The target is a DUF2188 domain-containing protein from an unclassified Rhodanobacter.

Target sequence: MSVVFTIKEESNGLWGVYRDCELLIKQLTAAAAIKDGRELARLIHGQSGEAVTVALETPYSSILLARYAKPAPMLKLVAA

Starting antibody Fv, numbered sequentially along each chain (H: marks heavy-chain residues, L: light-chain residues, and target residues have no prefix): VH: QVQLQQSGAELVRPGTSVKISCKASGYYSRFLDIGWVKQRPGHGLEWIGDINLNRGIINYNEKFKGKATLTADTSSSTAYMQLSSLTSEDSAVYFCATDWLGENYWGQGTTLTVSS VL: DIQMTQSSSSFSVSLGDRTTITCKASEDIKDKLAWFQQKPGNAPRLLISGASTLATGVPSRFSGSGSGKDYTLSITSLQTEDVATYYCQQSLNFTYTFGGGTKLEIK

This is the structural model for those sequences.
Amino acid sequence: MSVVFTIKEESNGLWGVYRDCELLIKQLTAAAAIKDGRELARLIHGQSGEAVTVALETPYSSILLARYAKPAPMLKLVAA
Amino acid sequence: QVQLQQSGAELVRPGTSVKISCKASGYYSRFLDIGWVKQRPGHGLEWIGDINLNRGIINYNEKFKGKATLTADTSSSTAYMQLSSLTSEDSAVYFCATDWLGENYWGQGTTLTVSS
Amino acid sequence: DIQMTQSSSSFSVSLGDRTTITCKASEDIKDKLAWFQQKPGNAPRLLISGASTLATGVPSRFSGSGSGKDYTLSITSLQTEDVATYYCQQSLNFTYTFGGGTKLEIK
């Protein structure tokens, strides 16, 4: 299962960190939102092992900022 | 998982101040906005304000500006609410609460009694 | 400031019946509405967020509906554990306002 965090500018010129439609961290500068969003994603990935991405959303585009891949479920077999 | 633990009940005299704490636990506690809610018997629920534990960003209900002061200690993941110039109108149960990753968490409540 | 009005302060309702609780906002709150349940001595419990999204662990007999200024909490097949006070809450623009509460009692 993949977790997606989105960093978006709010209507008041400040930025927020979202998961889906839920605002988690609000009223940030763009730099703070990017920093906190990436840190939160790292912590969630480390805690759960889930694949996590962080994207910066603008009215015109979505920019990937970070991706933490789900570990491969390989045990005894080595890809070779 | 988030848990919110509030300080114990307070019995205080009018005109004094009191400081109520709310300690958050969990890996993500520093990202939380801690909201404060007042409940007087028969009066329902009133939002007082909220504070971010990491960044210290505060929003107040205008009604409570001058009455309530919100602070936070990031290193202990603890939010504080100070209530000043206490009157009998301030006698209530005060809750802290937060939303995190689609879940809603509340402290156990702190009863404040302002009595002469 | 956005005002939230719950038109009834209390209802008496029979077990097994369907009941609805209404909440009216003073302006369009764009589905930024939650419903909470509170029993004496306890903190409030989230039932519904975003006007219609059921919170984790809440029985499916609870549902939320509405839009704009007018919102409804519906409880089907009322159970004894549903005796409580119910509050709506708006959360538009980082401000929060609760309705006055609606107390459900068993006939």
């Amino acid at each position: 299962m993949s977790v997606v965090f989105t960093i978006k500018e709010e209507s008041n010129g400040l930025w927020g960190v979202y998961r889906d439609c839920e605002l988690l961290i609000k009223q940030l500068t763009a730099a703070a939102a990017i920093k906190d969003g990436r840190e939160l994603a790292r912590l969630i990935h480390g805690q759960s092992g889930e694949a996590v991405t962080v994207a910066l959303e603008t009215p015109y585009s979505s920019i990937l900022l970070a991706r933490y891949a789900k570990p491969a479920p390989m045990l005894k077999l080595v890809a070779a | 998982q988030v848990q919110l633990q509030q300080s114990g009940a307070e019995l205080v005299r009018p005109g004094t101040s009191v400081k109520i704490s709310c300690k958050a636990s969990g890996y993500y506690s520093r990202f939380l906005d801690i909201g404060w809610v007042k409940q007087r018997p028969g009066h329902g629920l009133e939002w007082i304000g909220d504070i971010n534990l990491n960044r210290g960003i505060i929003n107040y209900n205008e009604k409570f500006k001058g009455k309530a002061t919100l602070t936070a200690d990031t290193s202990s993941s603890t939010a504080y609410m100070q209530l000043s110039s206490l009157t009998s109108e301030d006698s209530a149960v005060y809750f802290c609460a937060t939303d995190w990753l689609g879940e809603n968490y509340w402290g156990q409540g702190t009863t404040l009694t302002v009595s002469s | 400031d956005i005002q939230m009005t719950q038109s009834s302060s209390s209802f008496s309702v029979s077990l097994g019946d369907r009941t609805t609780i209404t909440c009216k906002a003073s302006e369009d709150i764009k589905d930024k509405l939650a419903w909470f349940q509170q029993k004496p001595g306890n903190a409030p419990r989230l039932l519904i967020s975003g006007a219609s999204t059921l919170a984790t662990g809440v029985p499916s007999r609870f549902s939320g509906s509405g839009s704009g200024k007018d919102y409804t909490l519906s409880i089907t097949s009322l159970q004894t554990e549903d005796v409580a006070t119910y509050y709506c809450q708006q959360s538009l623009n980082f401000t929060y306002t609760f309705g006055g509460g609606t107390k459900l009692e068993i006939k």

All the structures and binding effects described here are computed, and none has been measured.

The first step is L:Phe94Tyr, in CDR-L3, and it is predicted to favour interaction with the target. The phenylalanine lies against Glu10, Leu23, Lys26 and Gln27. Tyrosine gives up Leu23, keeps the others and adds a hydrogen bond to Glu10. The likely benefit is that the ring stays in place while its new hydroxyl gives the target's carboxylate a partner. This variant becomes the baseline.

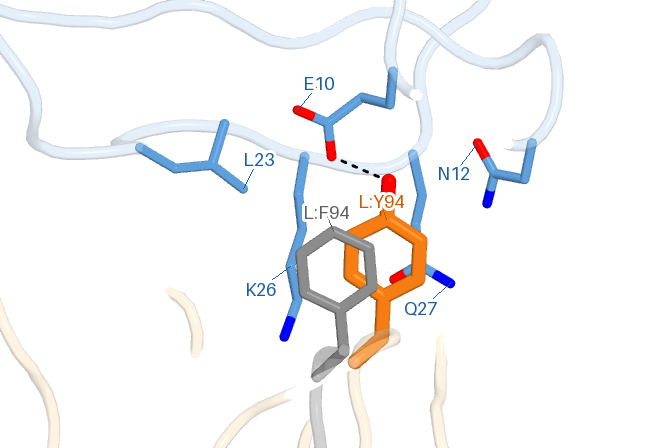
L:Phe94Tyr beside target Glu10, Asn12, Leu23, Lys26 and Gln27, with the old side chain in gray, the new one in orange and the target's residues in blue. Dashes in these pictures mark polar contacts in a single prediction; only those that persist from model to model count as bonds in the text.

In the model, H:Arg55His + H:Leu101Met renders the binder far less sticky toward the target. H:Arg55, in CDR-H2, rests on Leu28 and Ala32 and forms a salt bridge with Asp36 on the target's helix. Histidine replaces that bridge with a hydrogen bond and loses Leu28, which H:Ile57 picks up at the expense of Gln27. In CDR-H3, methionine still touches Arg19 and Leu24, but the backbone hydrogen bond to Glu22 disappears. Either change could be costly, and the pair is dropped.

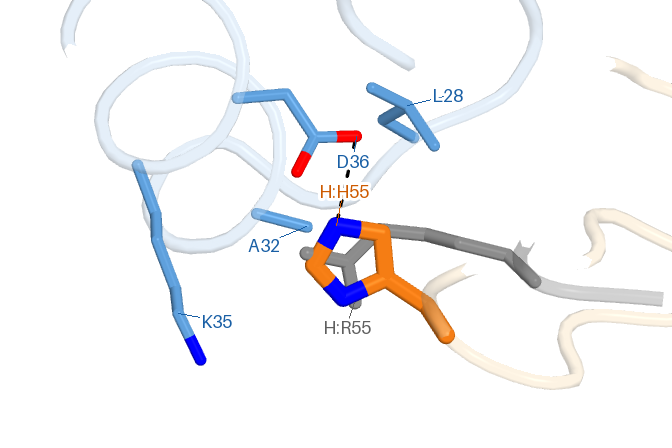
H:Arg55His with target Leu28, Ala32, Lys35 and Asp36.

With H:Arg55Asn + L:Tyr96Thr, predicted binding goes down sharply. The complex cannot be modelled reliably, so there are no new contacts to read. Asparagine has neither the reach nor the charge that arginine brings to Asp36. L:Tyr96 only grazes Lys26, though shrinking it could alter the support beneath neighbouring loops. The baseline stands.

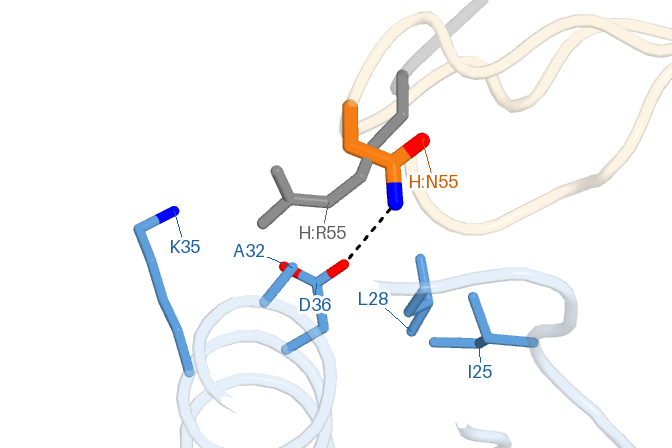
H:Arg55Asn with target Ile25, Leu28, Ala32, Lys35 and Asp36.

Under H:Tyr28Phe + H:Phe31Tyr + H:Asn59Arg, interaction is expected to be strongly disfavoured, again without a trustworthy placement of the antibody. In the baseline, the CDR-H1 rings cover a largely hydrophobic patch, H:Tyr28 on Leu40, Leu43 and Ile44, and H:Phe31 on Ile25, Glu39, Leu40 and Leu43. H:Asn59 hydrogen-bonds to Gln27. A hydroxyl among the leucines or a bulky cation beside Gln27 might be hard to accommodate, but the effects cannot be separated. Nothing is kept.

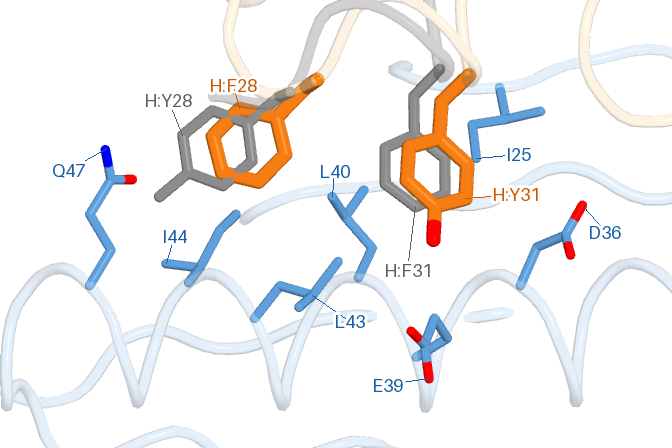
H:Tyr28Phe and H:Phe31Tyr with target Ile25, Asp36, Glu39, Leu40, Leu43, Ile44 and Gln47.

The pair H:Asp99Pro + L:Tyr94Asp makes the modelled binder much less sticky. Aspartate at L:94 retains only Lys26, losing Gln27 and the hydrogen bond to Glu10, and it brings a negative charge toward that glutamate. H:Asp99 makes just a glancing contact with Glu22, and proline does little more, although CDR-H3 picks up contacts through H:Trp100 and H:Leu101. Losing the tyrosine is a plausible cause, but proline also constrains the loop. Both are discarded.

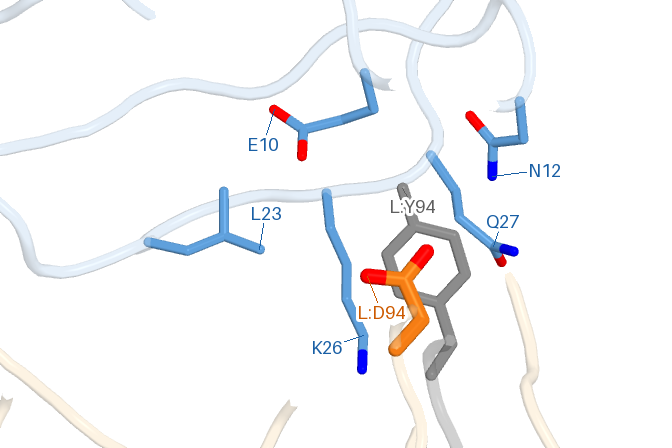
L:Tyr94Asp with target Glu10, Asn12, Leu23, Lys26 and Gln27.

Computed binding goes down with H:Tyr27Phe + H:Tyr28Arg. H:Tyr27 leans on Leu43 and Gln47, whereas phenylalanine holds no lasting contact. Arginine at H:28 makes a backbone hydrogen bond with Gln47 but leaves Leu40, Leu43 and Ile44. Farther away, H:Asn59 loses its bond to Gln27 and H:Leu101 moves from Leu24 to Ile44. A polar contact seems a poor exchange for aromatic cover of this helix, and the baseline is unchanged.

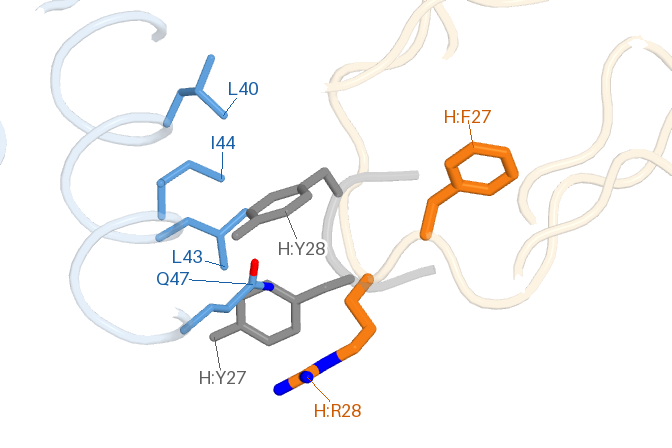
H:Tyr27Phe and H:Tyr28Arg with target Leu40, Leu43, Ile44 and Gln47.

For H:Tyr27Ala + H:Asn54Phe + H:Leu101Ala, the prediction is that interaction is disfavoured. Alanine at H:27 loses Leu43 and hardly reaches Gln47. Alanine at H:101 preserves the backbone bond to Glu22 but no longer meets Arg19 or Leu24. Phenylalanine at H:54 only brushes Asp36, as asparagine does. The set appears to remove useful packing without replacing it, and it is not carried forward.

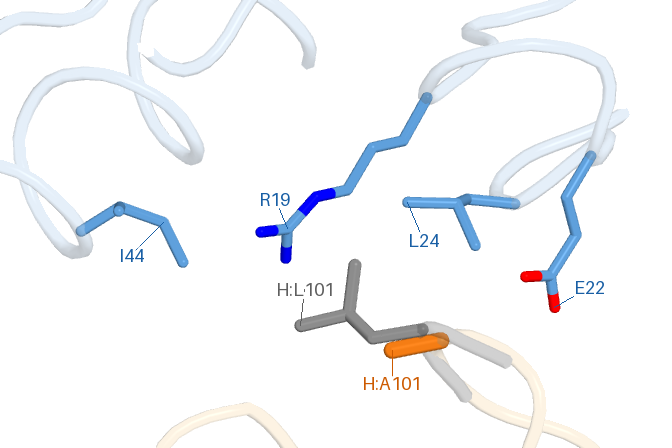
H:Leu101Ala with target Arg19, Glu22, Leu24 and Ile44.

Next, H:Asp33Ala + H:Leu101Tyr + L:Tyr94Ser leaves the binder far less sticky in the prediction, with no dependable bound arrangement. Serine is probably too short to replace the tyrosine along Glu10, Lys26 and Gln27, and a ring at H:101 may fit poorly against Arg19 and Leu24. H:Asp33 has only slight contact with Leu24 and Lys26, but alanine removes a negative charge near that lysine. The baseline stays.

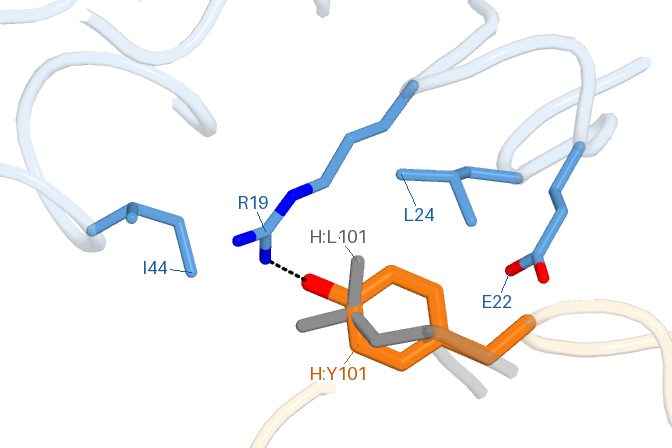
H:Leu101Tyr with target Arg19, Glu22, Leu24 and Ile44.

With H:Asn54Lys + H:Gly102Lys + L:Tyr96Arg, predicted binding goes up. Where asparagine merely skims Asp36, H:Lys54 lies against it and forms salt bridges with both Asp36 and Glu39, acids one helical turn apart. H:Lys102 keeps the glycine's backbone bond to Glu22, and L:Arg96 makes no persistent target contact. Elsewhere, H:Asp33 now pairs with Lys26 and L:Tyr94 gains a hydrogen bond to Asn12. The lysine at H:54 offers the clearest chemical explanation, though its share is not isolated. All three substitutions enter the baseline.

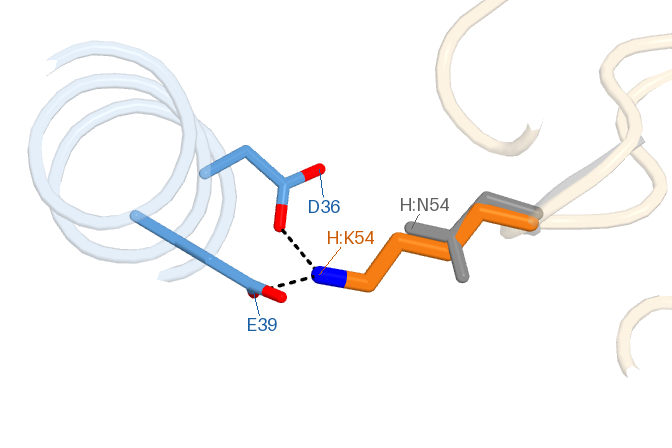
H:Asn54Lys with target Asp36 and Glu39.

Under H:Asn59Thr alone, the modelled interaction is disfavoured. Threonine still hydrogen-bonds to Gln27, so the local contacts do not explain the loss. L:Arg96 now comes close to the like-charged Lys26, which may contribute. Asparagine is retained.

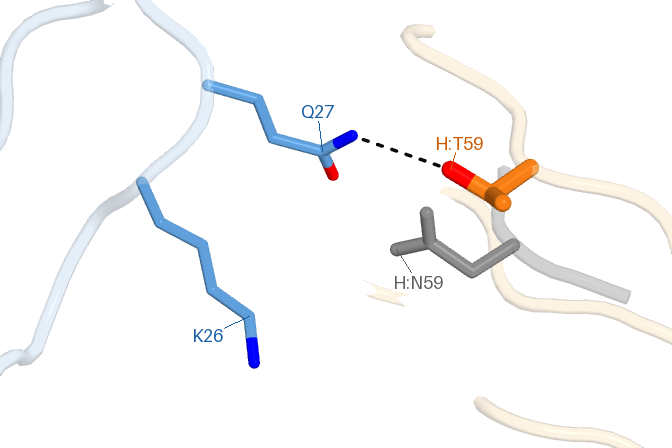
H:Asn59Thr with target Lys26 and Gln27.

The combination H:Arg55Thr + L:Tyr94Lys is predicted to make the binder much less sticky, and its position on the target becomes uncertain. Threonine cannot reproduce the arginine's salt bridge with Asp36. Lysine at L:94 could in principle pair with Glu10, but it would also sit near Lys26, and it replaces a ring whose hydroxyl serves Glu10 and Asn12. Neither is adopted.

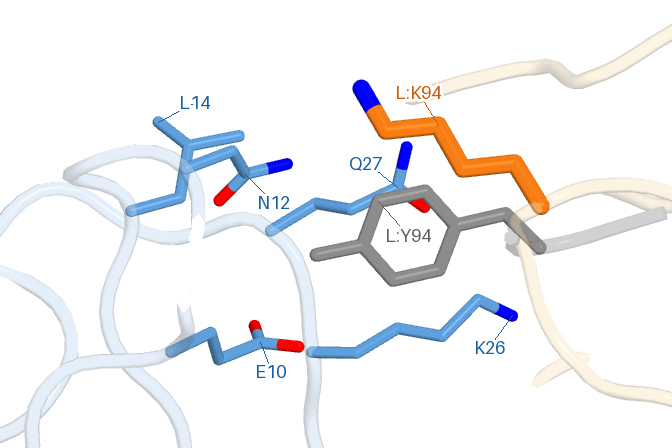
L:Tyr94Lys, laid onto the baseline's pose, with target Glu10, Asn12, Leu14, Lys26 and Gln27.

With H:Asp50Tyr + L:Tyr94Leu, computed binding stays about where it is. Tyrosine at H:50 trades the salt bridge with Lys26 for packing against it and a hydrogen bond to Gln27, while H:Asn59 loses its own bond there. Leucine at L:94 keeps Lys26 and Gln27 but gives up Glu10 and Asn12. In CDR-H3, H:Asp99 pairs with Lys26 and H:Trp100 bonds to the Leu24 backbone, though some hydrophobic contact is lost. Gains and losses seem to cancel, and the baseline is kept.

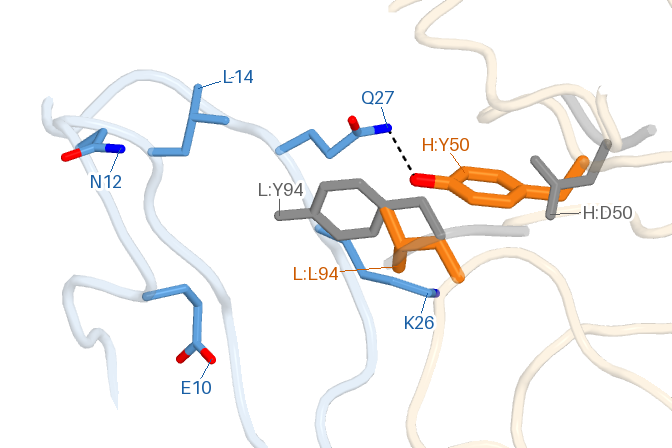
H:Asp50Tyr and L:Tyr94Leu with target Glu10, Asn12, Leu14, Lys26 and Gln27.

Under H:Arg55His by itself, interaction is expected to be essentially unaffected. Histidine touches Leu28 and Asp36 and hydrogen-bonds to the latter, losing Ala32 and the salt bridge. That bridge is therefore dispensable here, perhaps because H:Lys54 now supplies the charge. The earlier large drop could reflect H:Leu101Met, the absence of that lysine, or both. Arginine stays in the baseline.

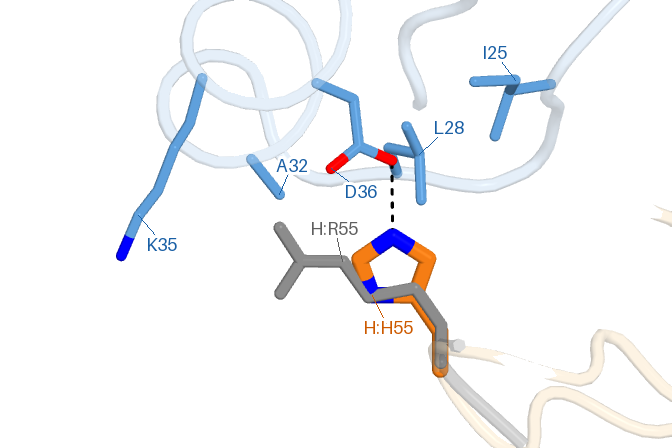
H:Arg55His with target Ile25, Leu28, Ala32, Lys35 and Asp36.

In the model, H:Asp33Glu + L:Ser91Tyr renders the binder stickier. Glutamate, longer by a methylene, keeps the salt bridge with Lys26 and also reaches its backbone with a hydrogen bond. H:Asp99 pairs with the same lysine, and H:Trp100 bonds to the Leu24 backbone. H:Tyr27 takes over Ile44 from H:Tyr28, and H:Leu101 loses Leu24. Neither residue at L:91 steadily touches the target, so any contribution from there is presumably indirect. Both substitutions join the baseline.

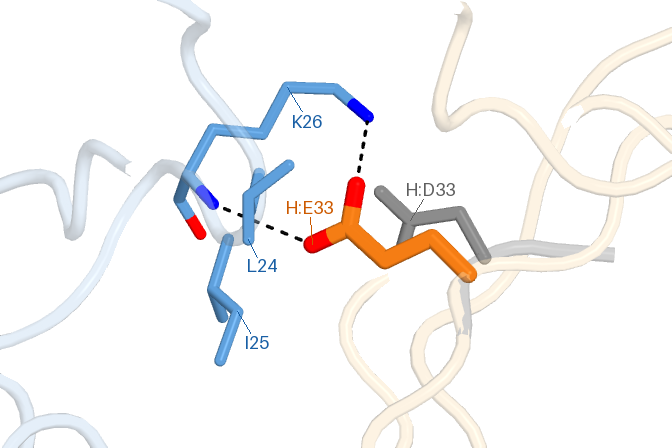
H:Asp33Glu with target Leu24, Ile25 and Lys26.

With H:Tyr27Val + H:Arg55Lys + H:Asn59Gln, predicted binding falls steeply, and no reliable complex emerges. Valine is unlikely to span Leu43, Ile44 and Gln47 as tyrosine does. Lysine keeps the charge at H:55 but lacks arginine's flat guanidinium, and glutamine lengthens the side chain that bonds to Gln27. Even substitutions that look conservative may add up, although the cause is unresolved. The set is dropped.

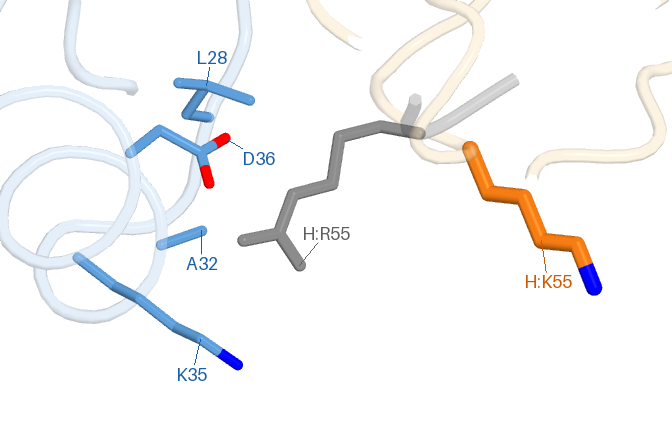
H:Arg55Lys with target Leu28, Ala32, Lys35 and Asp36.

The best design overall carries H:Asp33Glu + H:Asn54Lys + H:Gly102Lys + L:Ser91Tyr + L:Phe94Tyr + L:Tyr96Arg. It is predicted to bind far better than the starting antibody, with a confidently modelled interface.

Its sequence is: VH: QVQLQQSGAELVRPGTSVKISCKASGYYSRFLEIGWVKQRPGHGLEWIGDINLKRGIINYNEKFKGKATLTADTSSSTAYMQLSSLTSEDSAVYFCATDWLKENYWGQGTTLTVSS VL: DIQMTQSSSSFSVSLGDRTTITCKASEDIKDKLAWFQQKPGNAPRLLISGASTLATGVPSRFSGSGSGKDYTLSITSLQTEDVATYYCQQYLNYTRTFGGGTKLEIK

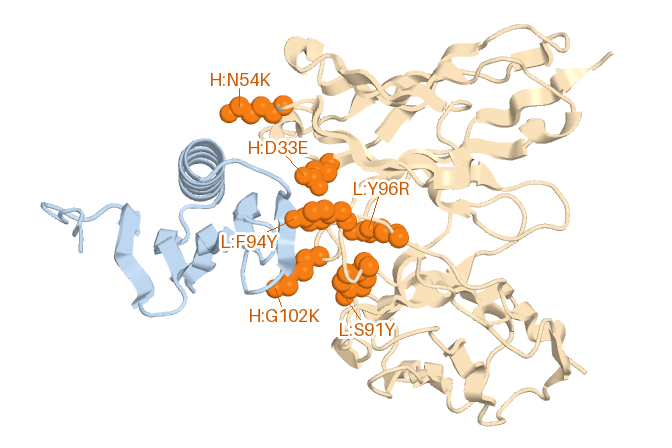
The whole final complex, with the target in pale blue, the binder in pale orange and the side chains that differ from the start as orange spheres.

Against this target, the predictions favour aromatic cover of the hydrophobic helix face at Leu40, Leu43 and Ile44, supplied by H:Tyr27, H:Tyr28 and H:Phe31, with H:Trp100 spanning Leu40 and Leu24. The neighbouring acids Asp36 and Glu39 suit long positive side chains, here H:Arg30, H:Lys54 and H:Arg55, although histidine serves at H:55 with the lysine present. Lys26 wants the opposite charge, from H:Glu33, H:Asp50 and H:Asp99. CDR-H3 holds the target's strand through backbone hydrogen bonds at Glu22 and Leu24, with H:Lys102 reaching the Asp20 backbone and H:Glu103 pairing with Arg19. Tyrosine is favoured at L:94, where it lies along Lys26 and Gln27 and bonds to Glu10 and Asn12, and asparagine is preferred over threonine at H:59.

The predictions argue against stripping the CDR-H1 rings, replacing H:Leu101, putting asparagine, threonine or lysine at H:55, or putting a small or charged residue at L:94. Those warnings come from combined substitutions, so they mark risks without establishing the cost of any single change.